# Fitting a nanobody to a ubiquitin-like domain

An aspartate sits on a helix of this target, with its negative charge right beside a hydrophobic patch where the helix meets a strand. The target is a ubiquitin-like domain-containing protein from Lachnospiraceae, and the binder is a 116-residue nanobody.

Target sequence: MENIIVTVTDEAGHFSYDIEVSTKLEMNKLLNDIVEALNGYNPELFLNALRYEVVCIRTNRIIGSGDTLEDAGIWNGDILVLKRKESTYE

Starting nanobody: EVQLQASGGGLVQAGGSLRLSCAASRSNISDFIMGWYRQAPGKQRELVASILDDDATMYPDSVKGRFAISRDNAENTVYLQMNSLKPEDTAVYYCNTIDRLKRHFWGQGTQVTVSS

All structures here were computed, and each change in binding reflects how a prediction model rated the interface, with nothing measured. Numbering runs sequentially along each chain, without an antibody numbering scheme.

That aspartate is the target's Asp33. The nanobody's CDR2 loop lay beside it and paired with the target's strand through backbone hydrogen bonds to Asp18 and Glu20. CDR3 met the helix farther along, while framework residues touched the target's Tyr17 and Tyr41. Each variant was built on the best design so far, called the template, and compared with it.

## M58N

The binder's Met58, in CDR2, packed against the target's Tyr17, Ile19, Ile34 and Leu38. After M58N, the binder showed a large loss in predicted affinity, and no reliable pose emerged. Asparagine is shorter and polar, so it probably could neither fill this hydrophobic pocket nor find partners for its amide.

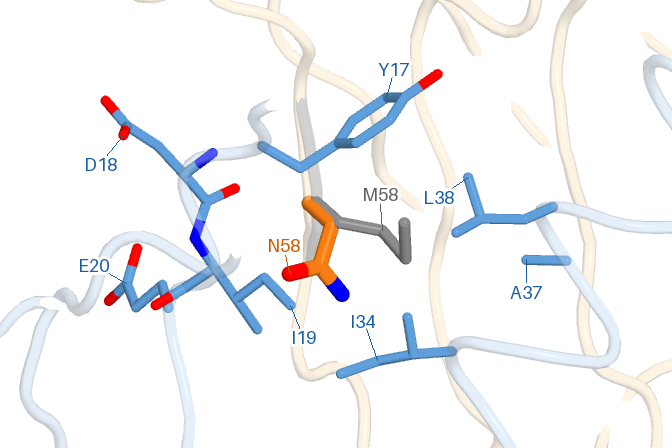
M58N laid onto the template's pose, with the old side chain in gray, the new one in orange and target residues including Tyr17, Ile19, Ile34 and Leu38 in blue. Throughout, dashed lines are the polar contacts of just the one model drawn; the discussion ignores those that don't recur across predictions.

## M58L

Leucine was next in the pocket that Met58 occupied between strand and helix. Against the template, M58L was predicted to lose on binding, and its placement was uncertain. Hydrophobicity alone seemed insufficient: branched leucine may lack the reach and flexibility of methionine.

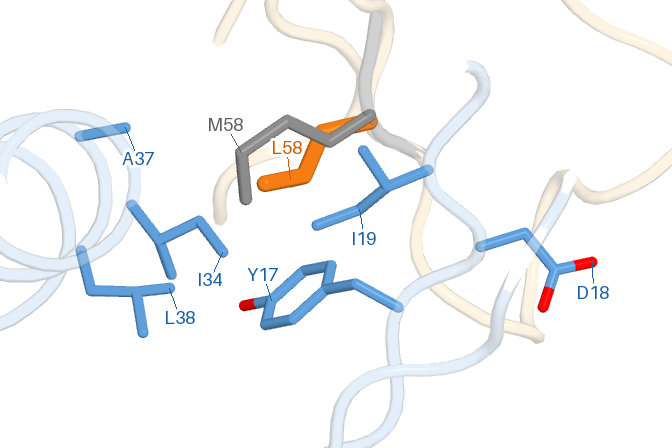
M58L beside the target's Tyr17, Ile19, Ile34 and Leu38.

## I98L

In CDR3, Ile98 rested on the target's Glu36. With I98L, modelled binding appeared diminished. Leucine only grazed Glu36 and Gly40, while the binder's His104 gained a hydrogen bond to the Gly40 backbone. These small shifts do not clearly explain the loss.

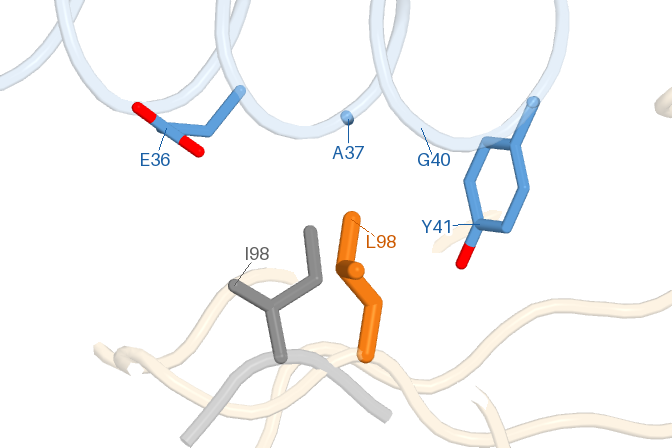
I98L near the target's Glu36, Ala37, Gly40 and Tyr41.

## S50Q/D54E/Y59L

Within CDR2, Ser50 brushed the target's Ala37, Asp54 lay on its Leu25, and Tyr59 made a backbone hydrogen bond with its Asp18. After S50Q/D54E/Y59L, predicted affinity fell, and the model could not settle on a pose. Glutamine may have crowded the helix, but the mutations' effects cannot be separated here.

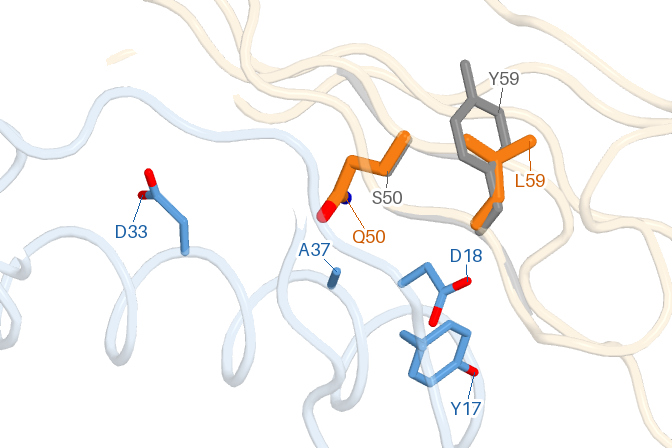
S50Q and Y59L with the target's Tyr17, Asp18, Asp33 and Ala37.

## A56L

The methyl group of Ala56, in CDR2, touched the target's Val21. Against the template, A56L lost on computed binding and gave no dependable pose. Leucine suits hydrophobic neighbors chemically, so the likelier problem was lack of room.

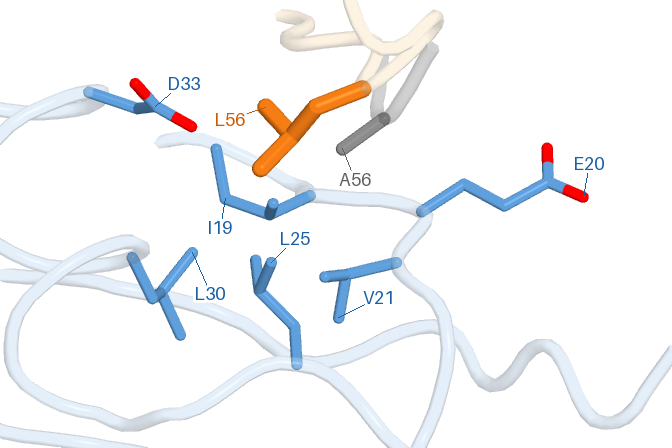
A56L among the target's Ile19, Val21, Leu25 and Leu30.

## L52F

Leu52, also in CDR2, packed against the target's Asp33. In the presence of L52F, predicted binding appeared enhanced. Phenylalanine kept that contact and reached the target's Ile34, probably covering more of the helix's nonpolar face. This variant became the template.

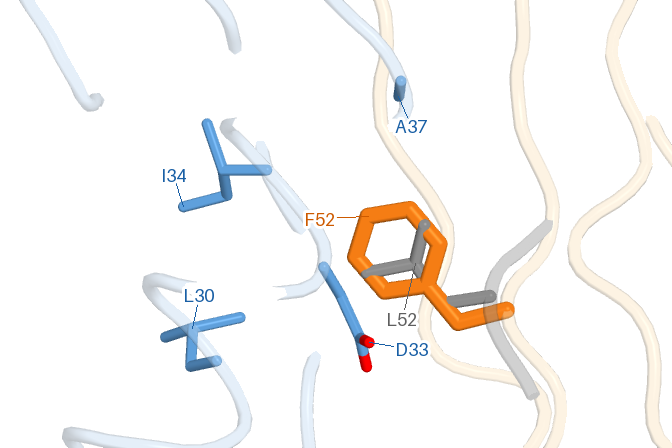
L52F against the target's Leu30, Asp33, Ile34 and Ala37.

## F52D/M58K/K102N

Phe52 lay on the target's Asp33 and Ile34, Met58 filled the pocket, and Lys102 in CDR3 touched the target's Glu36. After F52D/M58K/K102N, expected affinity dropped sharply, with no credible pose. Burying a lysine and placing an aspartate beside Asp33 both look costly, though neither was tested alone.

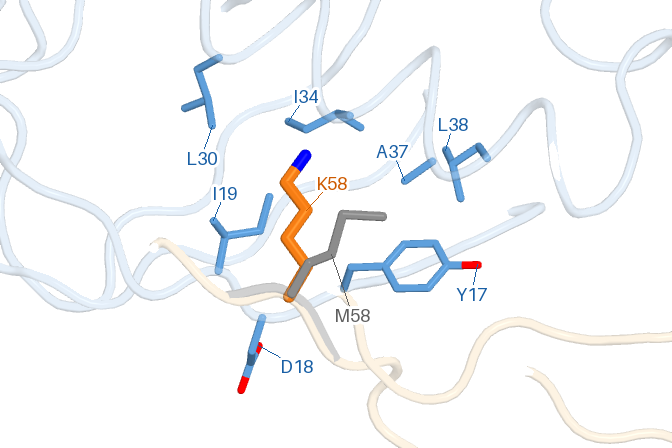
M58K laid onto the template's pose, among the target's Tyr17, Ile19, Ile34 and Leu38.

## A56V

Valine offered a smaller step up from Ala56, which sat against the target's Val21. Compared with the template, A56V was predicted to bind less well. Valine reached the target's Leu30 as well as Val21, and the binder's Phe52 picked up the target's Ala37. Extra contacts did not mean a better fit, and together with A56L this suggests a space sized for alanine.

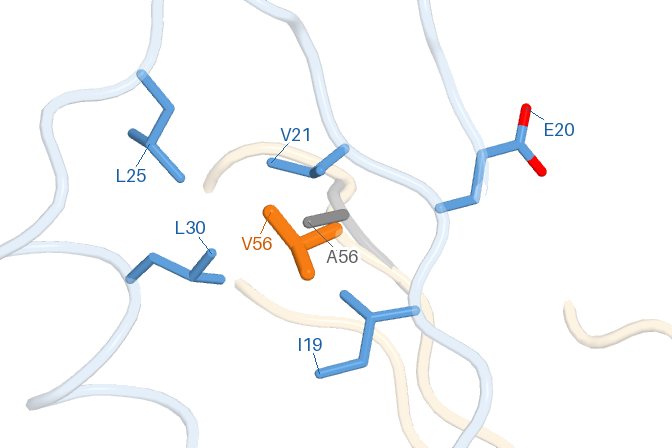
A56V near the target's Ile19, Val21, Leu25 and Leu30.

## T57L

Thr57 in CDR2 made a backbone hydrogen bond with the target's Glu20. With T57L, modelled binding appeared stronger. Leucine preserved the bond and added packing against Glu20. A glutamate has a nonpolar stem beneath its charged tip, which plausibly gave leucine a surface to rest on. T57L joined L52F in the template.

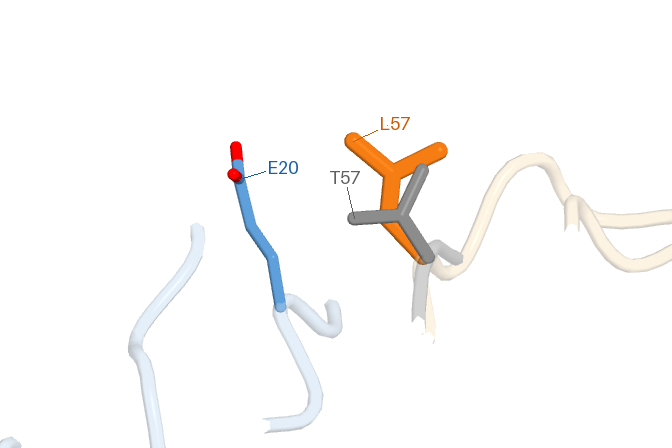
T57L alongside the target's Glu20.

## D54N/I98M/H104N

Asp54 touched the target's Leu25 and sat near the like charge of Asp33. Ile98 lay on the target's Glu36, and His104 in CDR3 skimmed Glu36, Asn39 and Gly40. After D54N/I98M/H104N, the binder lost predicted affinity.

Asn54 kept Leu25 and hydrogen-bonded to Asp33, Met98 stayed on Glu36, and Asn104 made no lasting contact. Elsewhere, the binder's Lys102 formed a salt bridge with Glu36 and its Phe52 reached the target's Ala37, but Met58 slipped off the target's Ile34. Poorer seating in the pocket may have outweighed the gains, though no single mutation can be blamed.

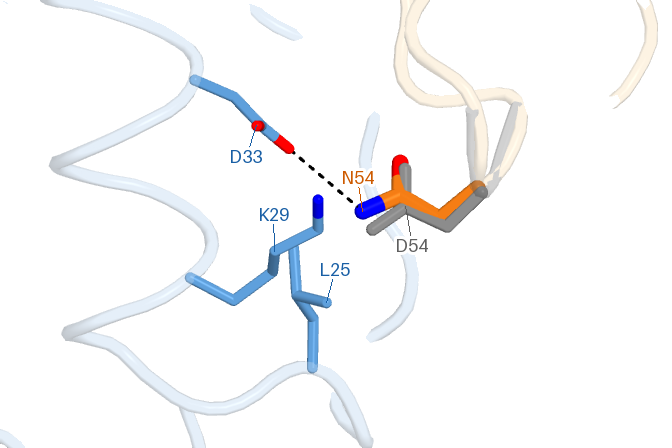
D54N with the target's Leu25, Lys29 and Asp33.

## D53H

Asp53 in CDR2 formed a salt bridge with the target's Lys29 but also sat close to its Asp33. Against the template, D53H roughly tied on predicted binding. Histidine packed on Asp33 and hydrogen-bonded to it through both backbone and side chain. Those bonds and the relief of repulsion probably just offset the lost salt bridge, and the template stayed unchanged.

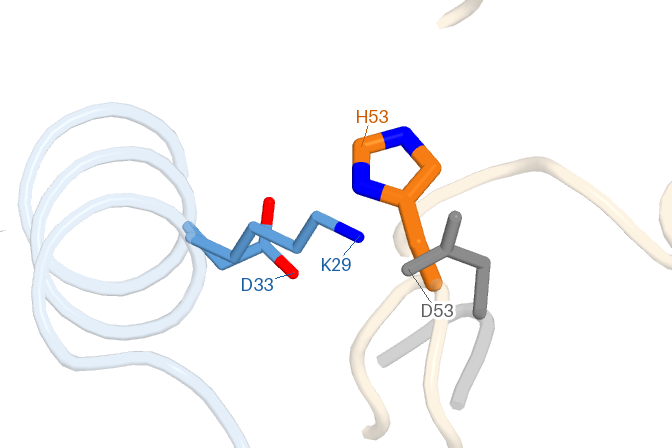
D53H near the target's Lys29 and Asp33.

## S50K/A56F/Y59R

Ser50 was in light contact with the target's Ala37, Ala56 touched its Val21, and Tyr59 paired with its Asp18 backbone. In the presence of S50K/A56F/Y59R, computed binding appeared greatly diminished, and the pose was unresolved. Phenylalanine at 56 is a natural suspect, since smaller replacements had already fared poorly, but the other mutations may have contributed.

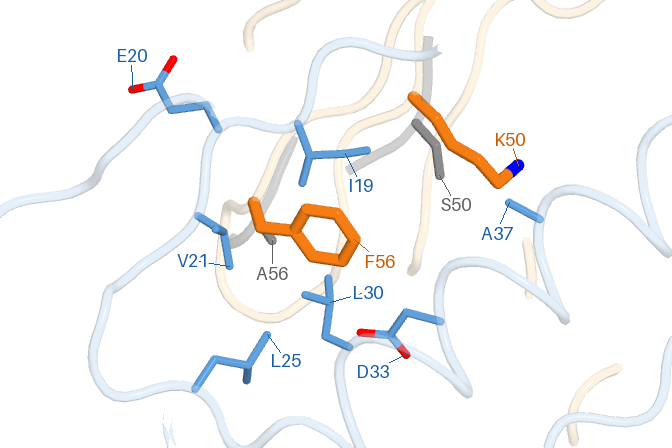
A56F and S50K with the target's Val21, Leu25, Leu30, Asp33 and Ala37.

## F52Y

F52Y added a hydroxyl to the binder ring that covered the target's Asp33 and Ile34. After this mutation, predicted affinity fell steeply, and no trustworthy pose remained. The ring's tip probably pointed into a tight, nonpolar space, where a hydroxyl would clash or be buried without a partner.

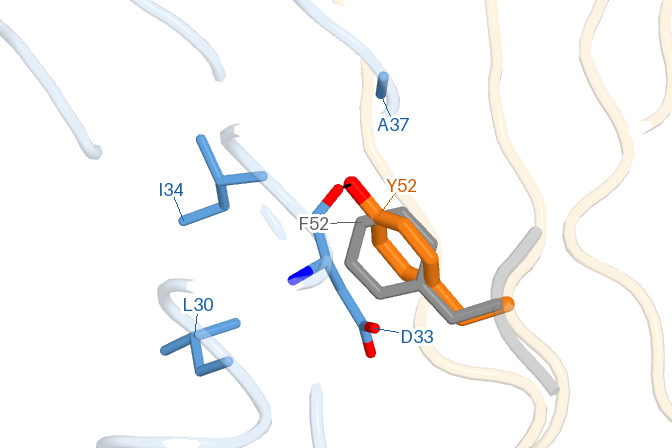
F52Y beside the target's Leu30, Asp33, Ile34 and Ala37.

## F52L/D53H/Y59W

Phe52 packed on the target's Asp33 and Ile34, Asp53 bridged to its Lys29, and Tyr59 held its Asp18 backbone. Against the template, F52L/D53H/Y59W was predicted to win on binding.

Leu52 gave up Ile34, and His53 again bonded to Asp33. Trp59 kept the backbone bond and spread across the target's Ile5, Asp18 and Glu20. The binder's Asp54 no longer sat near Asp33, while its Asp61 lost hydrogen bonds to the target's Ser16.

Tryptophan's broad ring is the most plausible source of the gain, since D53H alone had tied and F52L undid an earlier improvement. However, Y59W was never isolated. All three mutations entered the template, alongside Leu57.

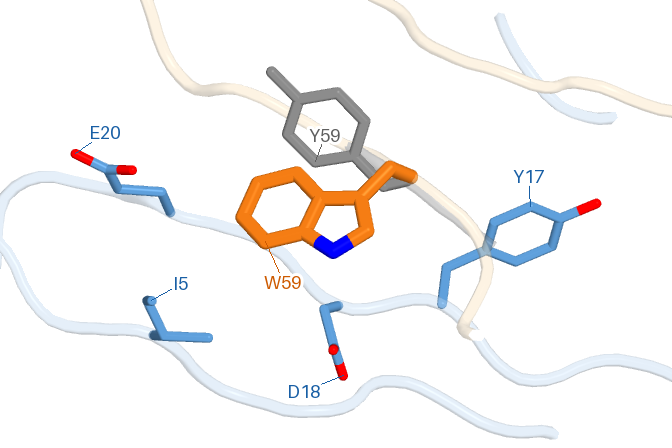
Y59W with the target's Ile5, Tyr17, Asp18 and Glu20.

## L52Y/M58Y/W59E

Leu52 touched the target's Asp33, Met58 sat in the pocket, and Trp59 covered the target's Ile5, Asp18 and Glu20. With L52Y/M58Y/W59E, modelled binding appeared far weaker, and the binder could not be placed with confidence. Tyrosine at 52 had already been costly alone. A rigid ring in the pocket and a glutamate facing acidic residues may have compounded the damage.

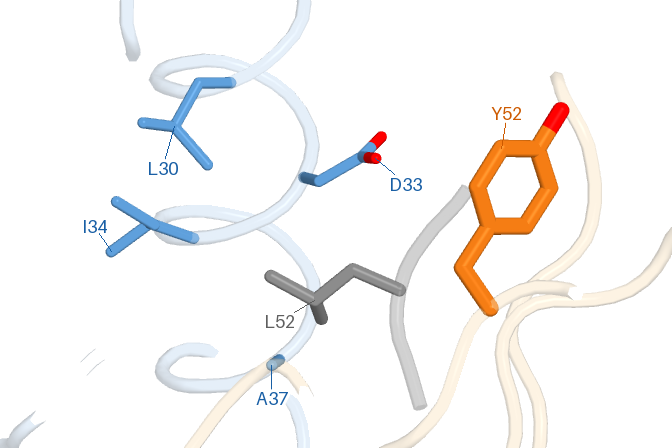
L52Y laid onto the template's pose, near the target's Leu30, Asp33, Ile34 and Ala37.

## D54E

Asp54 now touched only the target's Leu25. After D54E, predicted affinity was about level with the template's. Glutamate made the same contact, suggesting that this position tolerates extra length without benefiting from it. Asp54 was retained.

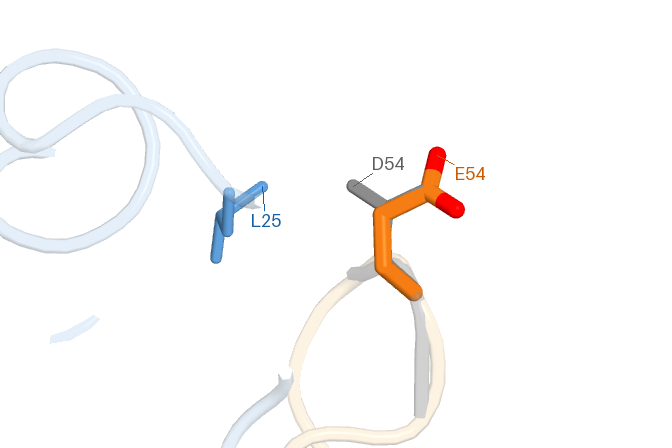
D54E next to the target's Leu25.

## I98V

I98V trimmed a carbon from Ile98, which lay against the target's Glu36. Against the template, it came out as a near tie on computed binding and was not adopted. Valine scarcely reached Glu36, so that contact seems to matter little. Valine shares isoleucine's branching near the backbone, which might explain why it was tolerated where leucine was not.

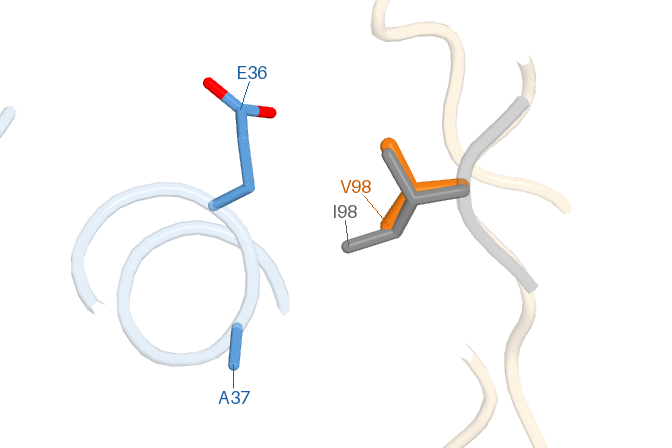
I98V near the target's Glu36 and Ala37.

## K102Y

Lys102 packed on the target's Glu36. In the presence of K102Y, predicted binding appeared essentially unaffected. Tyrosine kept that packing and hydrogen-bonded to the target's Asp33. New bonds also linked the binder's Gln44 to the target's Asn42, and Trp59 to Asp18. They may only have compensated for removing a positive charge from beside an acidic helix, and Lys102 stayed.

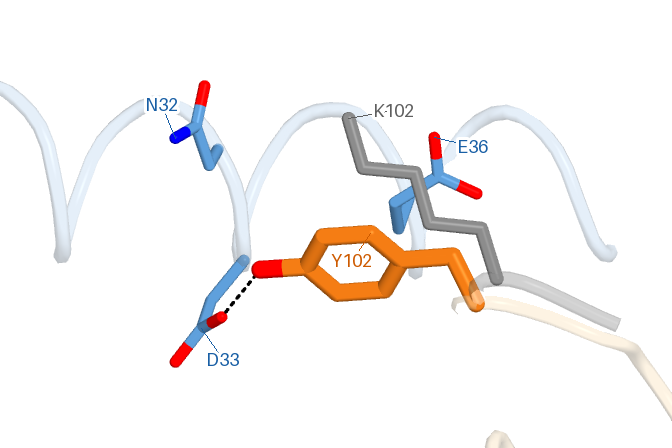
K102Y with the target's Asn32, Asp33 and Glu36.

## L52I

L52I moved the branch point of Leu52, which rested on the target's Asp33. After this mutation, the binder showed a large loss in expected affinity. Isoleucine still touched Asp33, and the binder's Lys102 gained a salt bridge to Glu36, but Met58 lost the target's Ile34. Branching nearer the backbone may have shifted CDR2 and unseated the methionine, though the contacts hardly explain so big a drop.

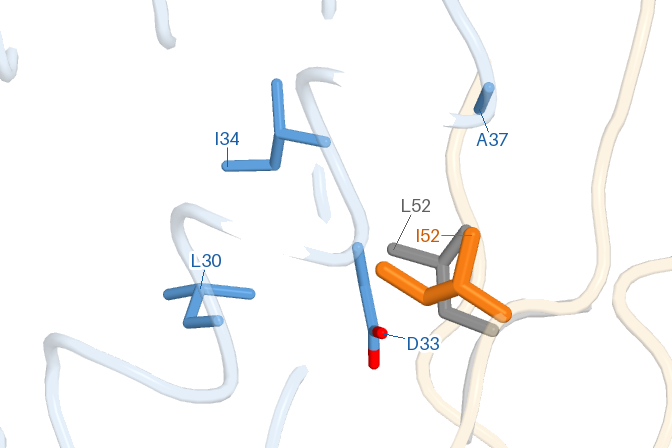
L52I beside the target's Leu30, Asp33, Ile34 and Ala37.

## What this target wants from a binder

The best design carried D53H/T57L/Y59W. It had a confidently modelled interface and was predicted to bind far better than the starting nanobody.

Final sequence: EVQLQASGGGLVQAGGSLRLSCAASRSNISDFIMGWYRQAPGKQRELVASILHDDALMWPDSVKGRFAISRDNAENTVYLQMNSLKPEDTAVYYCNTIDRLKRHFWGQGTQVTVSS

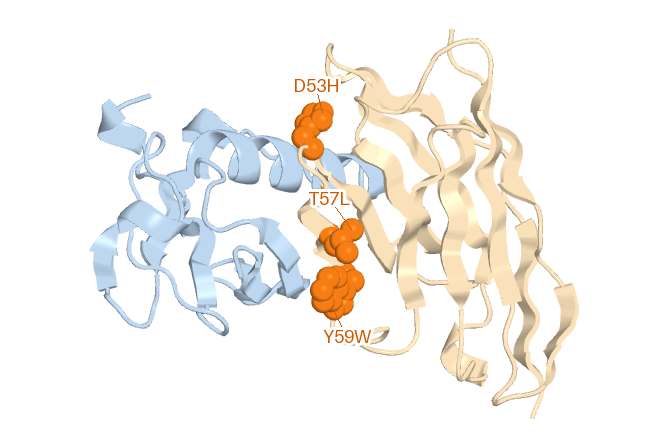
The final complex, with the target in pale blue, the binder in pale orange and the side chains changed from the start as orange spheres.

The predictions favor an interface carried by CDR2. At binder position 58, they favor flexible, hydrophobic methionine in the pocket lined by the target's Tyr17, Ile19, Ile34 and Leu38. On either side, positions 57 and 59 should keep their backbone bonds to the target's strand while laying nonpolar bulk over it. Leucine helped at 57, and tryptophan probably did at 59.

Near the helix, the predictions favor a small alanine at 56 and leucine or phenylalanine at 52. Histidine at 53 paired with the target's Asp33 but was neutral alone. Glutamate at 54, valine at 98 and tyrosine at 102 were tolerated without gain.

The changes to avoid, by these predictions, are polar or branched replacements at 58, extra bulk at 56, tyrosine or isoleucine at 52, and leucine at 98. New hydrogen bonds and salt bridges around the acidic helix did not by themselves raise predicted affinity, so the snug fit of CDR2 comes first.